Designing a minibinder against a bacterial VOC family protein

The site on this bacterial VOC family protein posed a problem of mixed chemistry. It consisted mainly of a helix, where acidic and basic side chains surrounded a small nonpolar patch, and a loop with exposed backbone groups. A binder covering such a surface has to replace the water around those polar groups with suitable partners. The structures and the effects of every mutation described here came from computer prediction, and nothing was measured.

Target sequence: MRNQPEQNTVKGRIGSINHLRLTVTDIPTAERFYSPLMRFMGYELSGREKDRLAWVKRSGSGVFWLILSAARRDREPARHDLLSPGFHHLAWNADDRDQVDELYRLLVESGATVLDAPAEYDYEPGYYAVFFTDPDGMKLEFVHVPERLRSI

Starting binder, 77 residues: MSLKEQVDELAEKLKKGEAESIKVELQNHTHRIFNKNGKVRVHQRKKEEDGIRERIIRPTDILFRFYVEVYLKQQAQ

This is the structural model for those sequences.
């Protein structure tokens, strides 16, 4: 009797994103924007330095860090240009439409720049999202995508 | 009348088609909320773009009460 499935095959961590590191022009300004956003999404502050911030979220599928680093100071501040090759935008998952709506309320009340108010998109049935920017013009998205059940 | 009571009253009138449309001005969007054919609708306009996106909003959606509340706060200013 020797047919024991290896428990490691259930982990599913290969290829998962461990962290994303963004460069921001002003750490205090970024902290004011990102802290309530990350807290809303269930992240915990894991690092706070003069030129660096980090938040971490642990889940059943692993761990993820968002890391912010200070931009160079010897040039004019640059805005993010999503139309150039490189980073276009980042999207986080919401469990339902109510979470998308609630984040929108937080964004409006805090004076954040909302690019597109919550709406449905034809990408998939029930795709419901809000689009906004950080202080440097980094495009961000918070999205609910309903799970599809096979009808048969 | 309290803000909460004003929100309740206007929200109910909008649901019943008994109120004029309301207009909510936000940083990057203008929203017009109105009843047409028994359904509450929102016309969403991005201020830097032409065109309007229409969507149906359910009376139970938190954005319905949020838009009514913002409208009333803006009228008080």
């Amino acid at each position: 009797m020797r047919n024991q499935p290896e428990q490691n095959t259930v982990k599913g961590r290969i290829g998962s994103i461990n962290h994303l590191r963004l460069t921001v022009t002003d750490i205090p300004t970024a902290e004011r924007f990102y802290s309530p956003l990350m807290r809303f999404m269930g992240y915990e502050l894991s690092g706070r330095e003069k030129d660096r911030l980090a938040w971490v979220k642990r889940s059943g599928s692993g761990v993820f860090w968002l890391i912010l680093s200070a931009a160079r100071r010897d040039r004019e501040p640059a805005r993010h240009d999503l139309l150039s090759p490189g980073f276009h935008h980042l999207a986080w998952n919401a469990d339902d439409r109510d979470q998308v709506d609630e984040l929108y309320r937080l964004l409006v009340e805090s004076g954040a720049t909302v690019l597109d108010a919550p709406a449905e998109y034809d990408y998939e049935p029930g795709y419901y999202a809000v689009f906004f920017t950080d202080p440097d013009g980094m495009k961000l998205e918070f999205v609910h995508v309903p799970e599809r059940l096979r009808s048969i | 009348m309290s803000l909460k009571e004003q929100v309740d009253e206007l929200a109910e009138k909008l649901k019943k088609g008994e109120a004029e449309s309301i207009k909510v001005e936000l940083q990057n969007h203008t929203h017009r909320i109105f009843n047409k054919n028994g359904k509450v609708r929102v016309h969403q306009r991005k201020k830097e773009e032409d065109g309007i996106r229409e969507r149906i909003i359910r009376p139970t959606d938190i954005l319905f009460r949020f838009y009514v509340e913002v409208y009333l706060k803006q009228q008080a200013q």

In the starting model, the binder's second helix lay against the target helix around Y104, while its strands met the target loop from V114 to Y121. Each trial began from the best design so far and was compared with it.

Trial 1. R55W replaced an arginine on binder strand 4 that hydrogen bonded to target Y128 and the backbone of P118, and sat near the like charge of target R97. The variant looked like a worse predicted binder than the starting design, and it had no reliable position on the target. Removing the possible repulsion apparently did not make up for losing arginine's hydrogen bonds or for introducing a bulky ring.

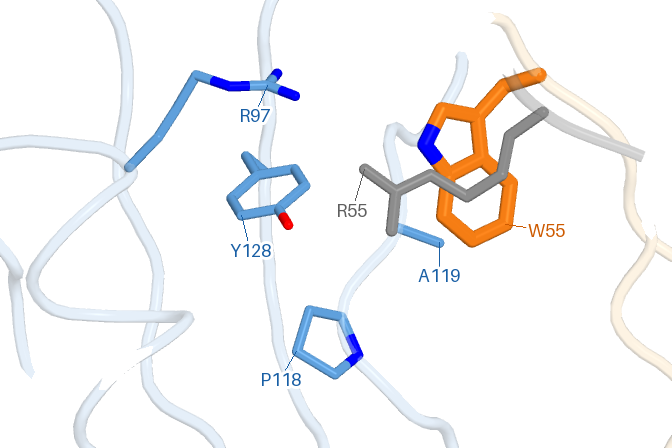
R55W, with the old side chain in gray, the new one in orange, and target R97, P118, A119 and Y128 in blue. Throughout, dashed lines are the polar contacts of just the one model drawn; some don't hold up in repeat predictions, and the text doesn't count them.

Trial 2. N28D changed a binder loop residue that hydrogen bonded to the backbone of target V114. The mutation weakened predicted affinity, and the binding geometry became uncertain. Aspartate is about the size of asparagine, but its charged side chain cannot donate a hydrogen bond, which probably made it a poor neighbor for backbone carbonyls.

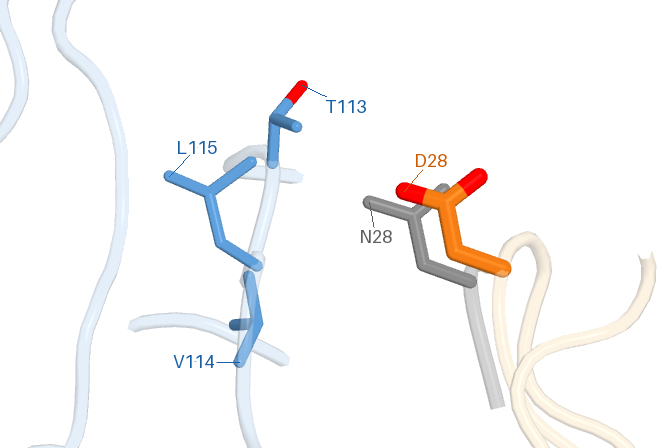
N28D laid onto the earlier design's pose, beside target T113, V114 and L115.

Trial 3. L63E put an acid on binder helix 2, where leucine had rested against target D101, Y104 and P118. Carrying it, the binder was expected to bind worse than the starting design. No dependable complex emerged, but a carboxylate here would likely be partly buried and repelled by target D101.

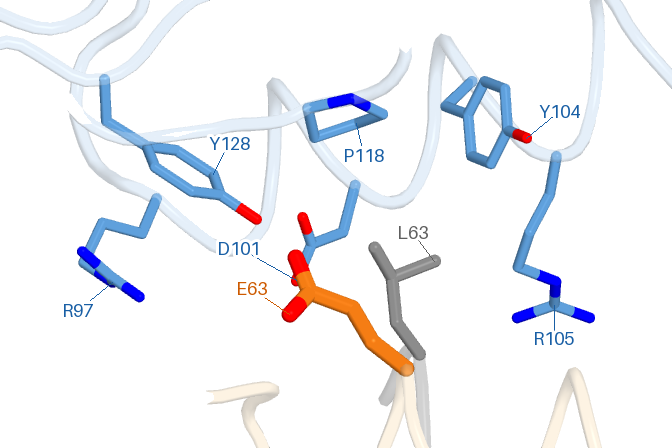
L63E superimposed on the earlier pose, with target residues including D101, Y104 and P118.

Trial 4. T60D/F66M changed a binder loop threonine with no steady target contact and a helix 2 phenylalanine that touched target R105 and V108. The prediction placed the pair above the starting design, and both were carried forward. M66 lay against target Y104, R105 and V108, while D60 had no consistent partner. Elsewhere, binder R53 traded its hydrogen bond with target Y121 for one to the E120 backbone, and binder D61 came close to target D101. Flexible methionine may have helped the helix settle, though this trial alone could not separate the two mutations.

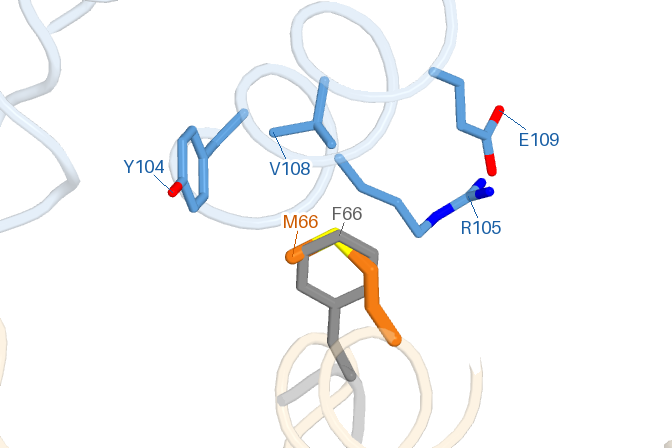
F66M beside target Y104, R105, V108 and E109.

Trial 5. I62Y enlarged a binder helix 2 residue that sat against target D101 and E102. It greatly weakened predicted binding, and the binder could no longer be placed reliably. The tyrosine ring was plausibly too large for the space between the two helices.

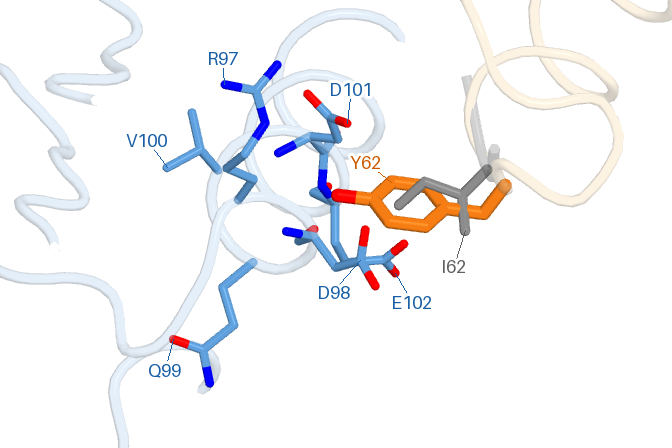
I62Y overlaid on the earlier pose, with target residues R97 through E102.

Trial 6. M66F restored the binder's original phenylalanine, keeping D60, where methionine had touched target Y104, R105 and V108. In the model, this variant looked like a worse binder than the best design so far and had no well-defined complex. Methionine therefore seemed useful in this background, perhaps because it could adapt to the surface more readily than a rigid ring.

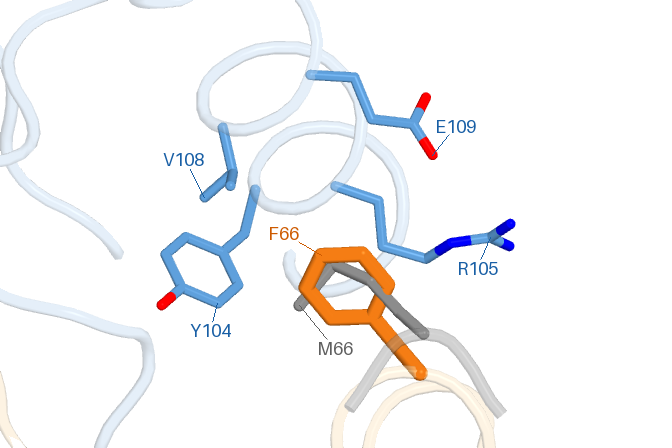
M66F with target Y104, R105, V108 and E109.

Trial 7. H31L/R53W altered two binder strands. H31 had hydrogen bonded to target Y104, and R53 had touched target A119 and Y121 while bonding to the E120 backbone. Predicted affinity fell sharply, with no trustworthy arrangement to inspect. Both mutations exchanged polar partners for largely nonpolar side chains, a plausible cost, but neither could be blamed individually.

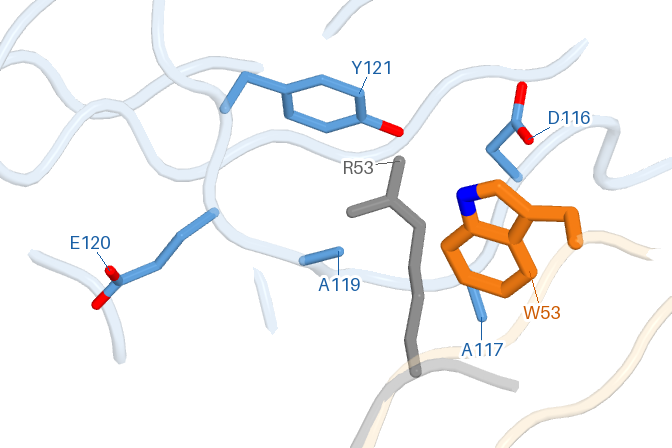
R53W laid onto the earlier pose, near target D116, A117, A119, E120 and Y121.

Trial 8. K46A shortened a lysine on binder strand 3 that lay against target D116, formed a salt bridge with it and hydrogen bonded to the L115 backbone. With alanine there, the binder was predicted to bind far worse than the best design so far, and its placement was uncertain. A methyl group could supply neither the charge nor the hydrogen bond, which suggested that this lysine anchored the binder to the target loop.

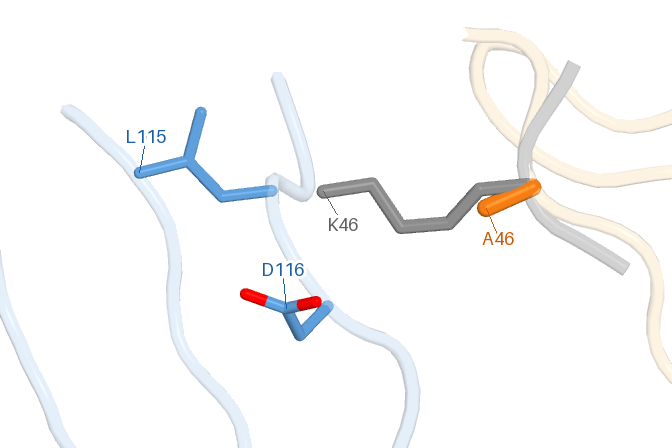
K46A superimposed on the earlier pose, next to target L115 and D116.

Trial 9. L63K put a positive charge where the binder's leucine now contacted target D101 and Y104. The calculation ranked it far below the best design so far and gave no convincing binding mode. Lysine might have paired with target D101, yet both charges had now fared poorly here. The simplest inference was that the position needed nonpolar packing, and that repulsion alone did not explain L63E.

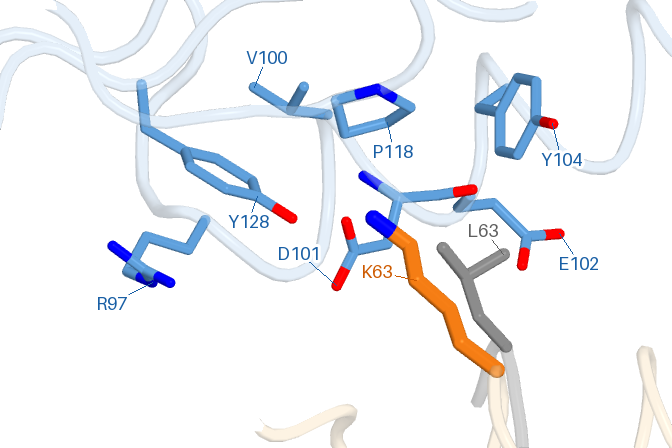
L63K overlaid on the earlier pose, among target residues including D101, Y104 and P118.

Trial 10. D61N neutralized an aspartate on binder helix 2 that sat close to target D101. It greatly strengthened predicted binding and was carried forward. N61 made no steady target contact, so the likely benefit was relief of repulsion between two acids. The interface also shifted: binder R53 gained a salt bridge with target D116 and binder R55 reached target Y121, although binder E48 moved near the like charge of D116 and binder N28 lost its bond to target V114.

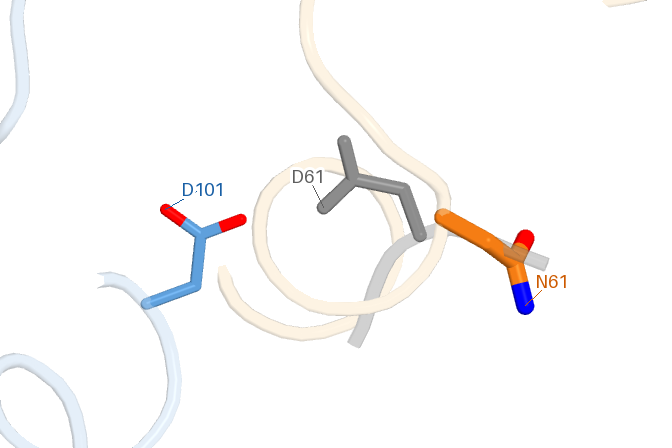
D61N beside target D101.

Trial 11. D60T restored the binder's original loop threonine. By this stage, D60 formed a salt bridge with target R97 while also lying near the acidic target residues D98 and D101. The variant looked like a worse predicted binder than the best design so far. T60 found no lasting partner, and the salt bridge from binder R53 to target D116 disappeared too. Pairing with R97 apparently outweighed the cost of the neighboring acids.

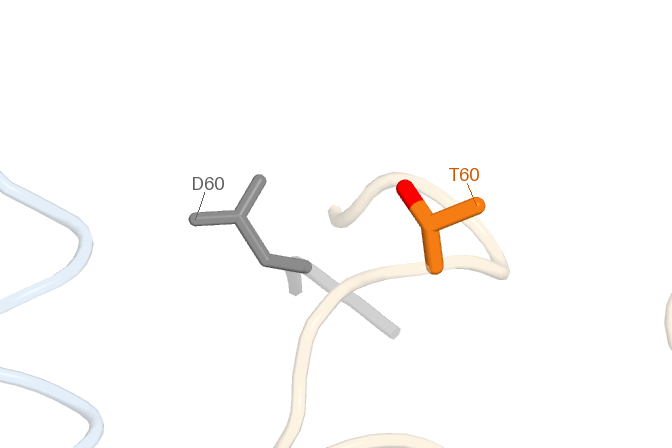
D60T, with the old binder laid onto the new pose and no target residue close enough to draw.

Trial 12. R58S changed a binder loop residue that hydrogen bonded to target R97 through its own backbone. Computed affinity dropped. S58 had no steady contact, and binder R53 again lost its salt bridge with target D116. Serine has the same backbone groups, so the contacts did not fully explain this result, though arginine may have helped hold the loop in shape.

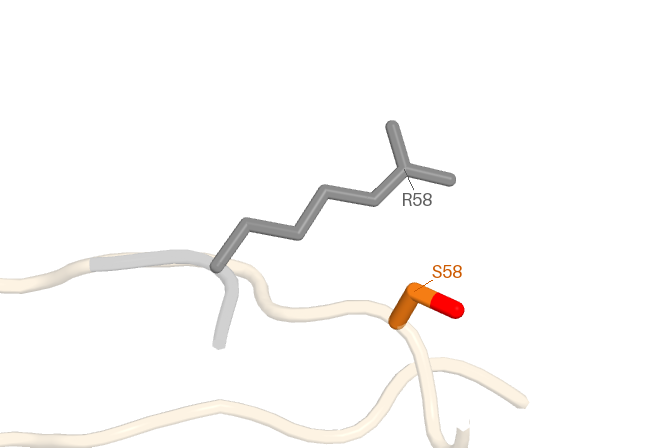
R58S, with the old binder superimposed on the new pose and no target residue within drawing range.

Trial 13. M66F was tried again, now in a binder containing N61, with methionine still touching target Y104, R105 and V108. Carrying phenylalanine, the binder was expected to bind better than the best design so far, and the mutation was kept. F66 touched the same three residues, and binder E69 came near the like charge of target E109, so the contacts offered no obvious explanation. This reversed the result of trial 6, and the two backgrounds differed only by D61N. Removing that charge may have let the helix sit where the larger ring fitted well.

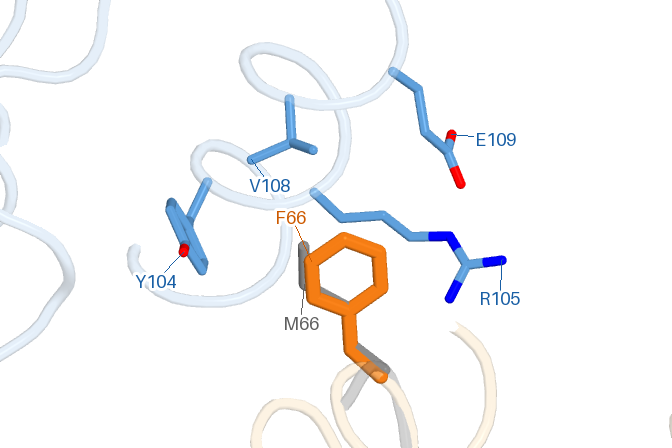
M66F against target Y104, R105, V108 and E109.

Trial 14. R55Y/R58G removed two binder arginines. R55 had touched target Y121 and hydrogen bonded to the E120 backbone, while the backbone of R58 had bonded to target R97. The prediction put the pair far below the best design so far. Neither new residue held a target contact, and the salt bridges from binder R53 to target D116 and from binder D60 to target R97 were lost. An aromatic ring at 55 and a more flexible loop at 58 could each have contributed, but their effects were not separated.

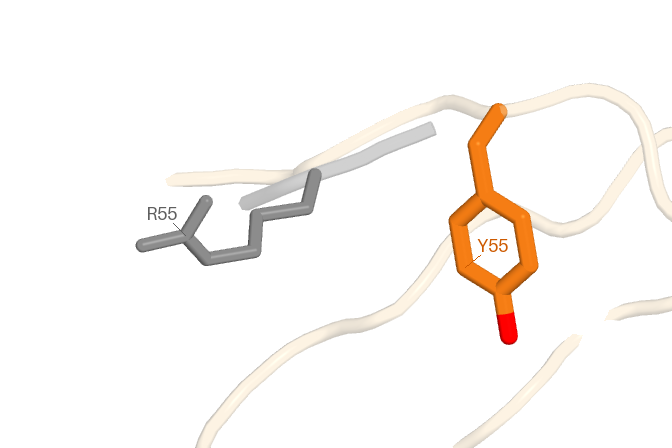
R55Y, with the old binder overlaid on the new pose and no target residue near enough to show.

Trial 15. Q44E replaced a glutamine on binder strand 3 that hydrogen bonded to the backbone of target P118. It greatly weakened modelled binding. E44 only grazed target A117 and P118, and binder Q27 and R55 lost their bonds to the target backbone, although some other contacts formed. Proline's backbone offers only an acceptor, so losing glutamine's donor was the likely cause, much as with N28D.

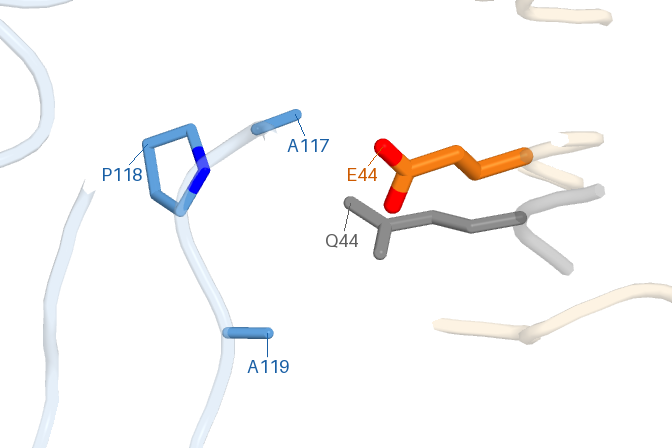
Q44E near target A117, P118 and A119.

Trial 16. R55K exchanged one basic residue for another where the binder's arginine contacted target Y121 and the E120 backbone. The variant looked like neither a better nor a worse predicted binder than the best design so far, so arginine stayed. K55 preserved both contacts and also touched target A119. Taken with the aromatic substitutions, this suggested that a long, flexible, positively charged donor suited the position.

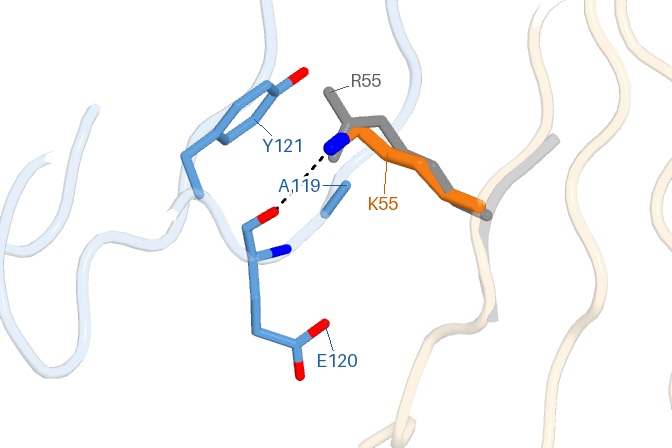
R55K beside target A119, E120 and Y121.

The best design overall came from trial 13 and was predicted to bind far better than the start, with a confidently modelled interface. Because position 66 had returned to phenylalanine, its only net mutations were T60D/D61N.

Final sequence: MSLKEQVDELAEKLKKGEAESIKVELQNHTHRIFNKNGKVRVHQRKKEEDGIRERIIRPDNILFRFYVEVYLKQQAQ

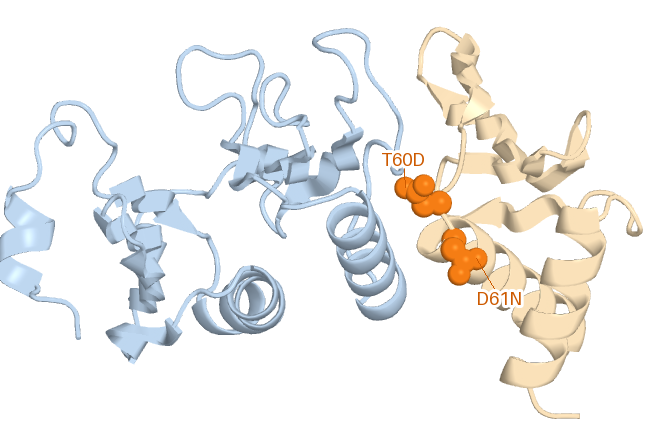
The whole final complex, with the target in pale blue, the binder in pale orange and the side chains that differ from the start as orange spheres.

Along the target loop, the predictions favored hydrogen bond donors and positive charges. Binder K46 paired with target D116 and the L115 backbone, with binder R53 adding a second salt bridge to D116. The amide of binder Q44 served the target P118 carbonyl, and either arginine or lysine at 55 reached target E120 and Y121. Binder Q27 and H29 also bonded to this stretch of backbone, although neither was mutated.

Against the target helix, the predictions favored nonpolar packing from binder I62, L63 and F66, with phenylalanine preferred over methionine only once position 61 was neutral. Charge preferences were very local: an acid was favored at binder position 60, within reach of target R97, but a neutral amide at 61, where an acid had approached target D101. Keeping binder R58 was also favored. The changes to avoid, by these predictions, were acids in place of the amides at binder positions 28 and 44, loss of the lysine at 46, either charge at 63, and bulky aromatic rings at 55 or 62.